The target is the Topoisomerase 6 subunit A/Spo11 TOPRIM domain-containing protein from the TACK group.

Target sequence: MSLPVVILTDGDVYGEHIAMVIKSGSANAAHLRELTVPDAKWVGVWATDIEKYKLPTIPMTESDIKRCHDLKKDPRYQDGIWKKELEVFLKIKRKAELEAFSKYGLTNITDKYLPQKLELAKSL

Starting minibinder: PSRALIVAMLIAREADKYPRKNNLPMYFIIGFKDGILTLRPDGELVFRDAKTGRIYRASVKDVQ

Predicted structure:
Amino acid sequence: MSLPVVILTDGDVYGEHIAMVIKSGSANAAHLRELTVPDAKWVGVWATDIEKYKLPTIPMTESDIKRCHDLKKDPRYQDGIWKKELEVFLKIKRKAELEAFSKYGLTNITDKYLPQKLELAKSL
Amino acid sequence: PSRALIVAMLIAREADKYPRKNNLPMYFIIGFKDGILTLRPDGELVFRDAKTGRIYRASVKDVQ
Repeated sequence: MSLPVVILTDGDVYGEHIAMVIKSGSANAAHLRELTVPDAKWVGVWATDIEKYKLPTIPMTESDIKRCHDLKKDPRYQDGIWKKELEVFLKIKRKAELEAFSKYGLTNITDKYLPQKLELAKSL
Repeated sequence: PSRALIVAMLIAREADKYPRKNNLPMYFIIGFKDGILTLRPDGELVFRDAKTGRIYRASVKDVQ
């Protein structure tokens, strides 16, 4: 493919799993199996971004915590960023919506966050 | 989807600040529990509903 594909999600366990499904597919979401993009890069929002960018958060729910534990058993989450970010979510027990960047102004996503994350993605 | 649309519009506005092309250098996929919003380089928005699988199309130029 000629142009890169970048994945943005909310900073929660569901967002992390959406990114995984886009890259690898899902047995439970047949409508997504044919749309896998293995080369897509998940650039955010990571659990580690919450502290780094001092994002406003809300508490994880019981469902969020259970989902983290369930995904830790999934073979795709056994190493790399996928494992790391799940472990950070469970450590902090907080999540951030994409709108959390509004604390820093309307354009913070496009003027600071995305440029920094896209530059990091080049080195991956 | 209003959150995904807000982010998509902000990204598209950055392309408009650089009028030599007006295209984004990449595809953006903005993922939510209820669906996936794809922002194509030319400003087309494609939403795929997770529950129904239906596809809705719009352009960032039609949304202010």

Nothing here is measured: all structures and effects on binding are computed predictions.

## Trial 1

Predicted binding after I11->P + F28->M is far worse than that of the starting design, which remains the baseline. Originally, binder I11 in helix 1 rests against target L114, and binder F28 in strand 1 against target V6. The variant cannot be placed reliably on the target. Proline may disrupt the helix, but its effect cannot be separated from that of the methionine.

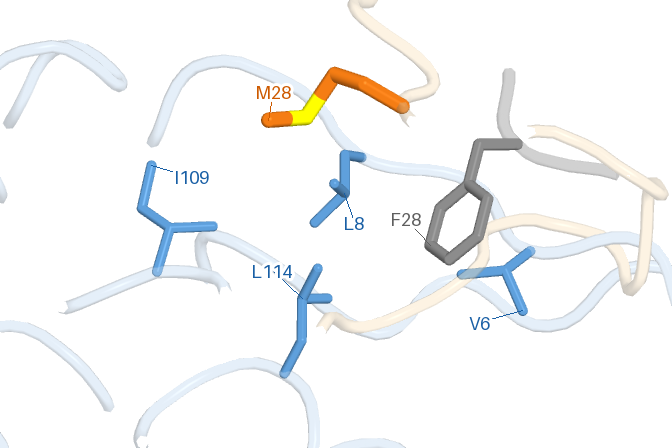
F28->M overlaid on the baseline pose, with the old side chain gray, the new one orange and target V6, L8, I109 and L114 blue. In every panel, a dashed line is a polar contact in that particular model; the text counts only contacts that most of the models share.

## Trial 2

The P1->M + L24->R + P25->K variant is predicted to bind far better and becomes the baseline. These loop residues do not directly explain the gain: positions 1 and 24 hold no steady contact before or after, and position 25 only grazes target L3 and P4. Elsewhere, binder A4 meets target E99, binder Y18 hydrogen-bonds to target E119, and binder K21 reaches target K122, suggesting an indirect effect on fit.

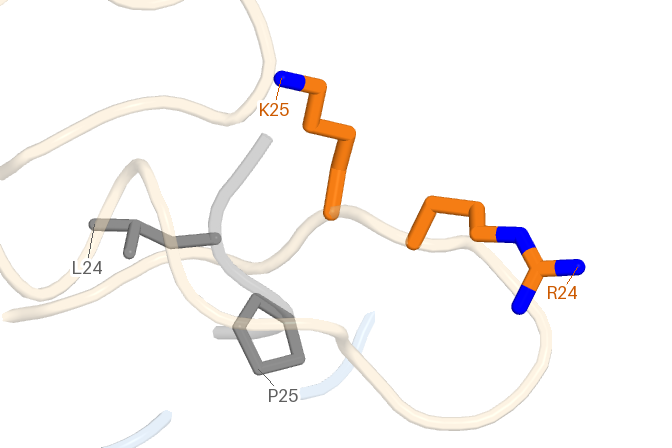
L24->R + P25->K, with the earlier binder overlaid on the new pose.

## Trial 3

With A4->H + N23->T + P41->M, the modelled binder appears to bind far less tightly. In the baseline, binder A4 in helix 1 touches target E99, loop residue P41 touches target L3, and loop residue N23 has no stable partner. The variant has no dependable pose; crowding by histidine or a loop loosened by losing proline are possible causes.

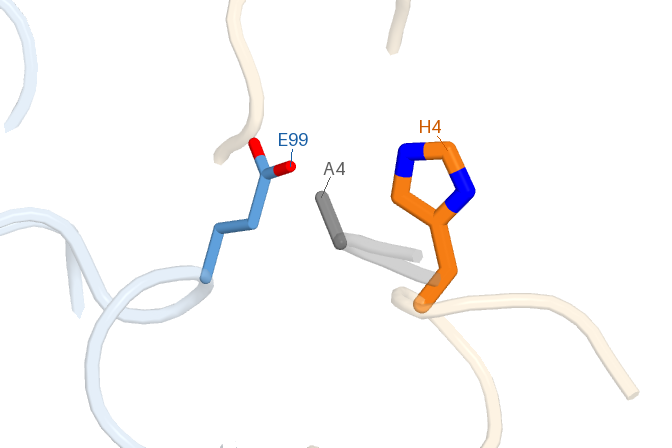
A4->H overlaid on the baseline pose, beside target E99.

## Trial 4

If A4->K + F32->H is introduced, the predicted verdict is impaired binding. Binder K4 still lies against target E99, but no salt bridge appears despite their opposite charges. In strand 1, binder H32 keeps the faint contacts of F32 with target D10 and I18, but not L98. Binder I11 shifts from target L114 to L98 and I109, and binder Y18 leaves target P115, suggesting a less favorable seating of the helix.

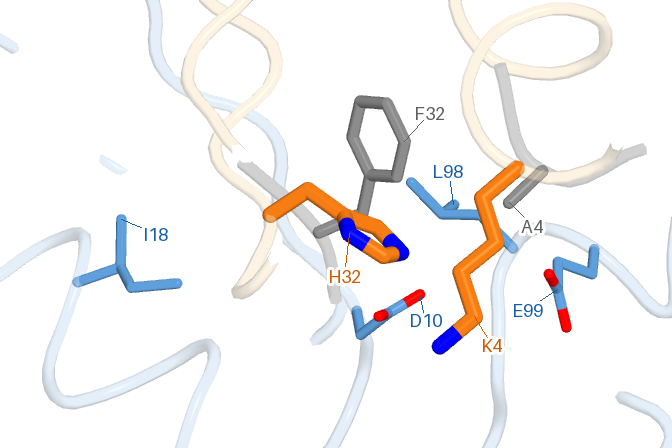
A4->K + F32->H with target D10, I18, L98 and E99.

## Trial 5

Should M1->P + M9->A be made, recognition of the target is expected to deteriorate sharply. Neither binder residue has a steady target contact in the baseline, and the variant yields no reliable pose, so contacts offer no explanation. Shortening M9 in helix 1 might weaken the binder's own fold.

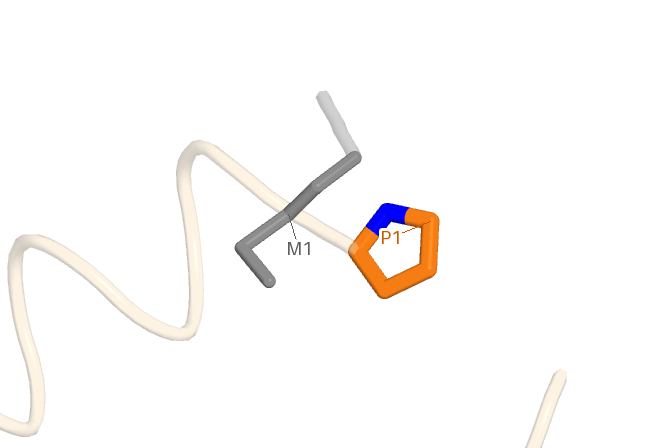
M1->P overlaid on the baseline pose.

## Trial 6

Computed binding after F28->V + G31->F is far worse than that of the baseline. In strand 1, binder F28 covers target V6, L8 and L118, whereas valine only brushes V6. Binder F31 keeps the backbone hydrogen bonds to target L8 and D10 and adds packing against I7, T9, I18 and I22, while binder I29 loses target I22. The new ring may displace existing packing, though either swap could be responsible.

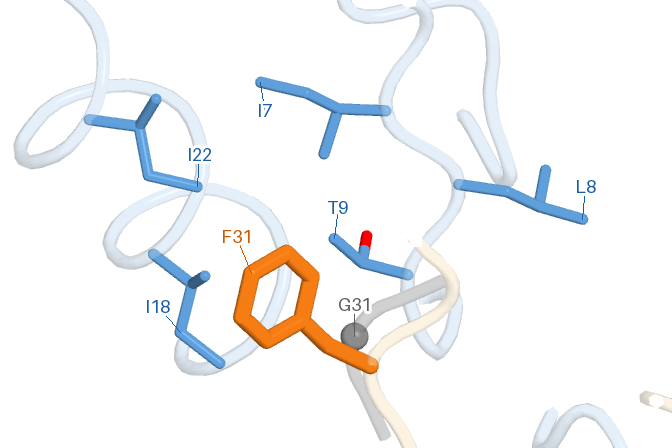
G31->F with target I7, L8, T9, I18 and I22.

## Trial 7

The P19->L + I36->L variant is predicted to bind better, and both swaps join the baseline. In helix 1, binder P19 only skims target K122, whereas L19 packs against target L118. In strand 2, binder position 36 trades a marginal contact with target I18 for packing against I22. Binder A15 also gains target L114, and binder R24 hydrogen-bonds to the backbone of target L118. Both leucines plausibly improve the hydrophobic fit, but neither is tested alone.

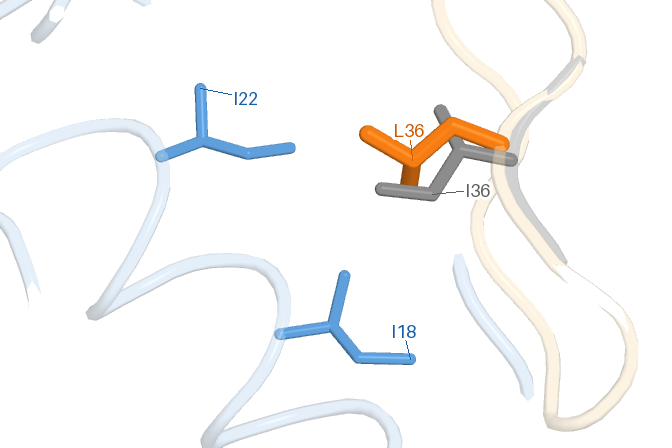
I36->L with target I18 and I22.

## Trial 8

With M1->P + K25->R + M26->E, the modelled binder appears to bind about as tightly, and the baseline stays. Binder position 1 still has no steady contact, and R25 touches target L3 as lysine does. In the same loop, binder E26 keeps target P4 but gives up methionine's hydrophobic contacts with V6 and L118. Tolerance of proline at position 1 points tentatively to M9->A as the problem in trial 5.

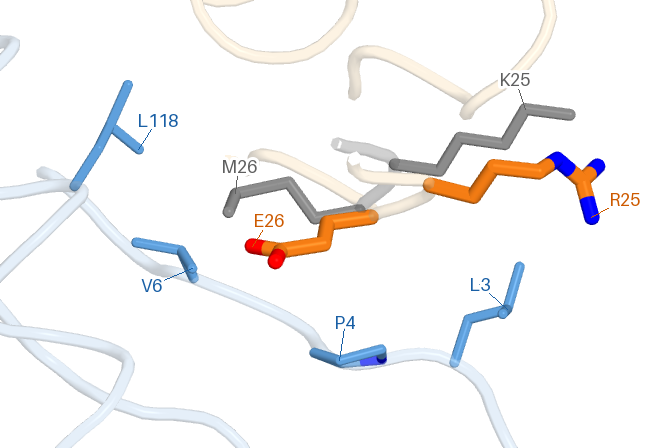
K25->R + M26->E with target L3, P4, V6 and L118.

## Trial 9

If I11->Y + F28->D + I29->M is introduced, the prediction is severely impaired binding. In the baseline, binder I11 and F28 share target L114, and F28 also covers V6, L8 and L118. Binder I29 contacts target V5 and I22 while pairing its backbone with V6 and L8. No credible pose emerges for the variant. Burying aspartate's charge in this nonpolar patch is a likely cost, though the other swaps may contribute.

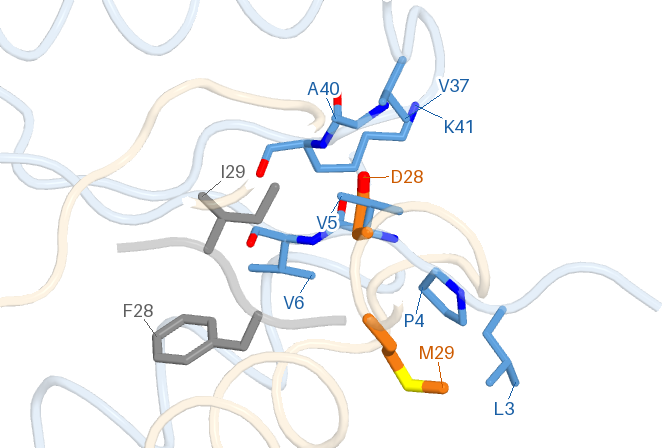
F28->D + I29->M overlaid on the baseline pose, near target residues including L3, P4, V5 and V6.

## Trial 10

Should I11->E + F28->Y + L36->F be made, recognition is predicted to deteriorate greatly. Binder Y28 retains the partners of phenylalanine, but binder position 11 moves from target L114 to L8, and position 36 from target I22 to L32. A carboxylate and a hydroxyl are both costly to strip of water, which may explain why touching these nonpolar residues is not enough.

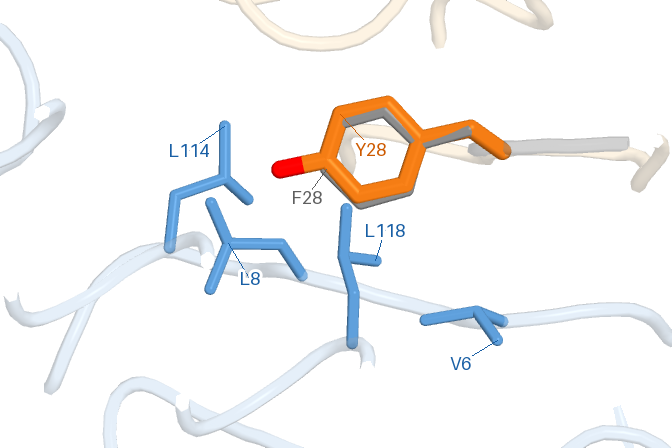
F28->Y with target V6, L8, L114 and L118.

## Trial 11

Predicted binding after Y18->F + M26->E + K61->E is on par with that of the baseline, which is retained. In helix 1, binder F18 keeps target P115 and L118 but, lacking the hydroxyl, loses the hydrogen bond and packing with E119. Binder E26 again holds only target P4, and loop position 61 has no steady partner. The hydrogen bond seems dispensable.

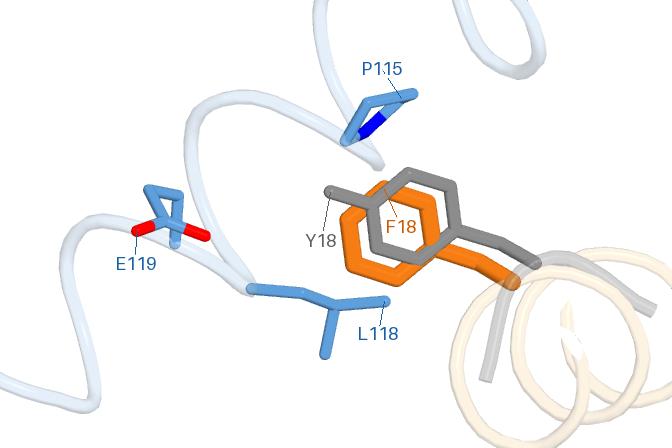
Y18->F with target P115, L118 and E119.

## Trial 12

The A4->E + F28->W variant is computed to bind worse. Binder E4 replaces alanine's packing against target E99 with a negative charge near target D10, where repulsion is plausible. Binder W28 keeps the partners of F28, but binder A15 and Y18 lose their packing against target L114 and E119, respectively. The larger ring may be nudging the helix aside.

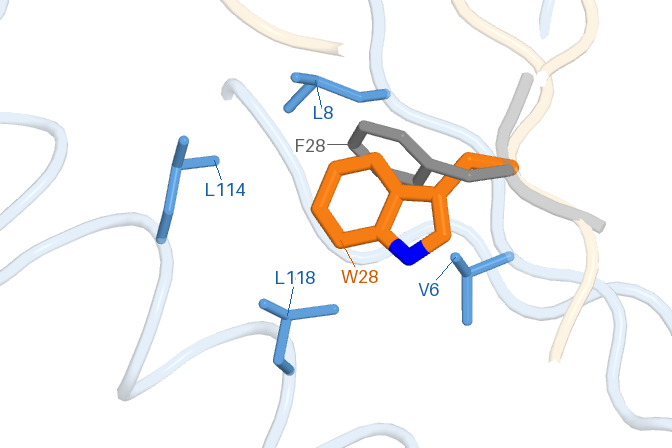
F28->W with target V6, L8, L114 and L118.

## Trial 13

With Y18->A + R24->N + F28->L, the modelled binder appears to bind about as tightly, leaving the baseline unchanged. Binder A18 scarcely reaches target L118. Binder N24 loses arginine's salt bridge to target E119 but hydrogen-bonds to target K122, no longer setting a like charge beside it. Binder L28 contacts only target V6. An aromatic ring at position 28 thus seems nonessential, although the swaps may offset one another.

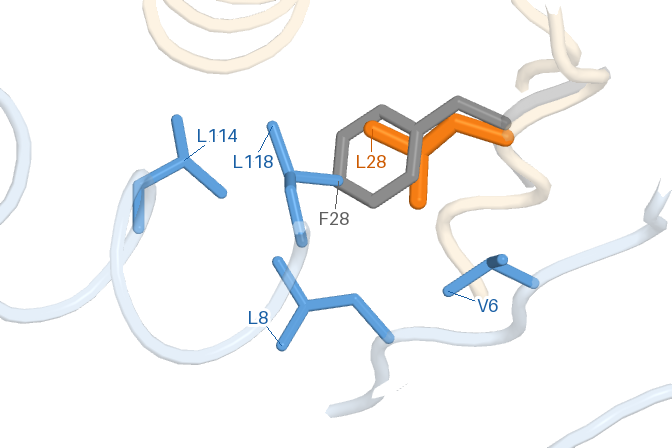
F28->L with target V6, L8, L114 and L118.

## Trial 14

If I11->R + F32->L + P41->M is introduced, the computed verdict is a large loss of binding. In the baseline, binder I11 sits against target L114, binder F32 grazes target D10 and I18, and binder P41 meets target L3. The variant's placement is uncertain. Arginine probably suits the hydrophobic site poorly, but P41->M, shared with trial 3, is also suspect.

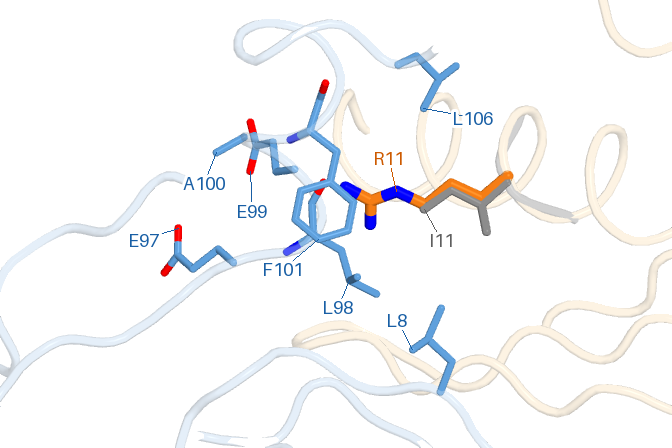
I11->R overlaid on the baseline pose, near target residues including L8, L98, F101 and L106.

## Trial 15

Should A15->M + K25->Y be made, recognition is expected to continue essentially unaltered, and the baseline stands. In helix 1, binder M15 adds target T110 to alanine's contact with L114, while binder Y25 keeps target L3. Binder I11 moves from target L114 to L106 and binder Y18 loses target E119, so gains and losses may cancel.

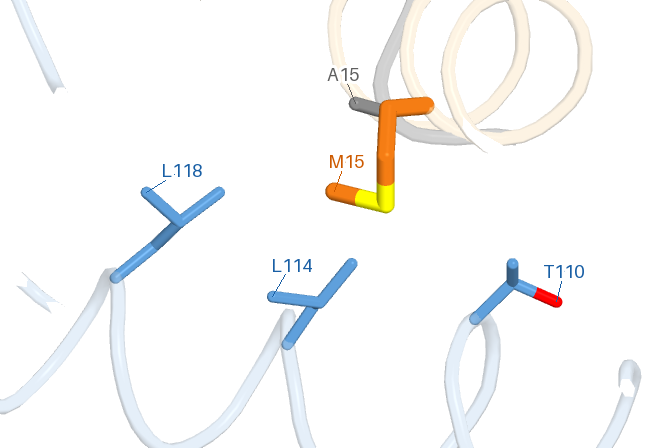
A15->M with target T110, L114 and L118.

## Trial 16

Predicted binding after R3->K + L10->I is comparable to that of the baseline, and neither swap is kept. Both preserve side-chain character in helix 1: binder K3 stays positive beside target E99, and binder I10 stays hydrophobic against target L106. A new contact between binder V7 and target S102 brings no evident benefit.

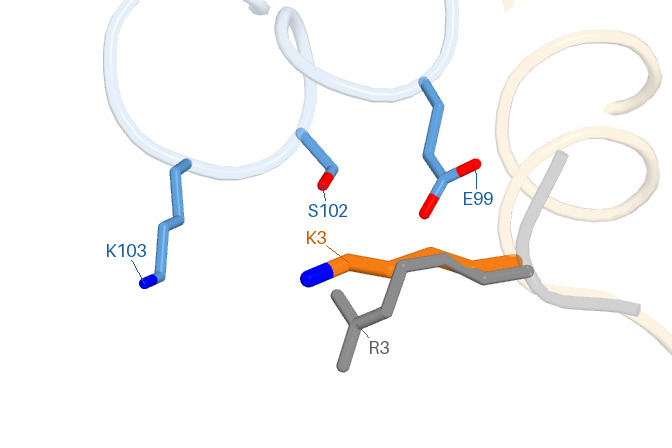
R3->K with target E99, S102 and K103.

## Trial 17

The K25->R + M26->E variant is predicted to bind about equally and is not adopted. As in trial 8, binder R25 keeps target L3, while binder E26 retains target P4 and loses V6 and L118. Methionine's longer hydrophobic reach apparently matters little in this loop.

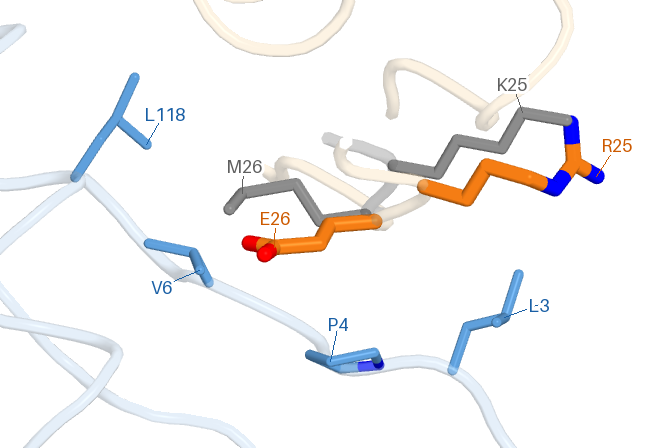
K25->R + M26->E beside target L3, P4, V6 and L118.

## Trial 18

With E14->Y + F28->W + G31->V, the modelled binder appears to bind less tightly. In helix 1, binder Y14 adds target L114 to glutamate's contact with T110, and binder W28 keeps the partners of F28. Binder V31 preserves the backbone pairing and adds target T9 and I18. However, binder A15 loses target L114, and binder R24 loses its salt bridge to target E119. The added bulk may disturb the fit.

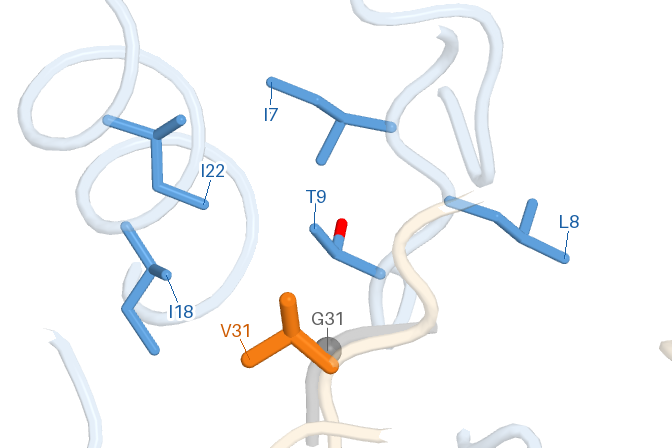
G31->V with target I7, L8, T9, I18 and I22.

## Final design

The best design comes from trial 7 and carries P1->M + P19->L + L24->R + P25->K + I36->L. It is predicted to bind far better than the start, with a confidently modelled interface.

Final sequence: MSRALIVAMLIAREADKYLRKNNRKMYFIIGFKDGLLTLRPDGELVFRDAKTGRIYRASVKDVQ

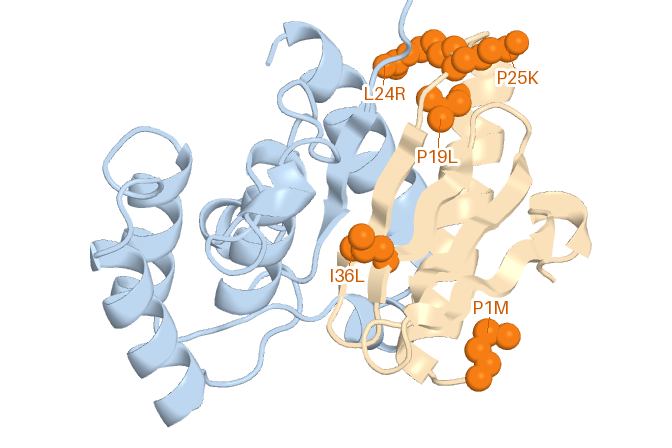
The final complex, with the target pale blue, the binder pale orange and the side chains that differ from the start as orange spheres.

The predictions favor a binder strand whose backbone, at Y27, I29 and G31, pairs with target P4, V6, L8 and D10. Alongside it, they favor hydrophobic side chains: binder F28 on target V6, L8, L114 and L118, binder I11 on target L114, binder L19 on target L118, and binder I29 and L36 on target I22. Leucine at binder position 28 is tolerated in one combination, and positions 18, 25 and 26 accept varied chemistry.

The predictions also favor keeping binder A4 and G31 small and retaining I11, and more tentatively M9, F32 and P41. They disfavor charge at binder positions 11 and 28, proline at 11, and larger rings at 28. Every trial combines swaps, so these preferences for single positions remain inferences.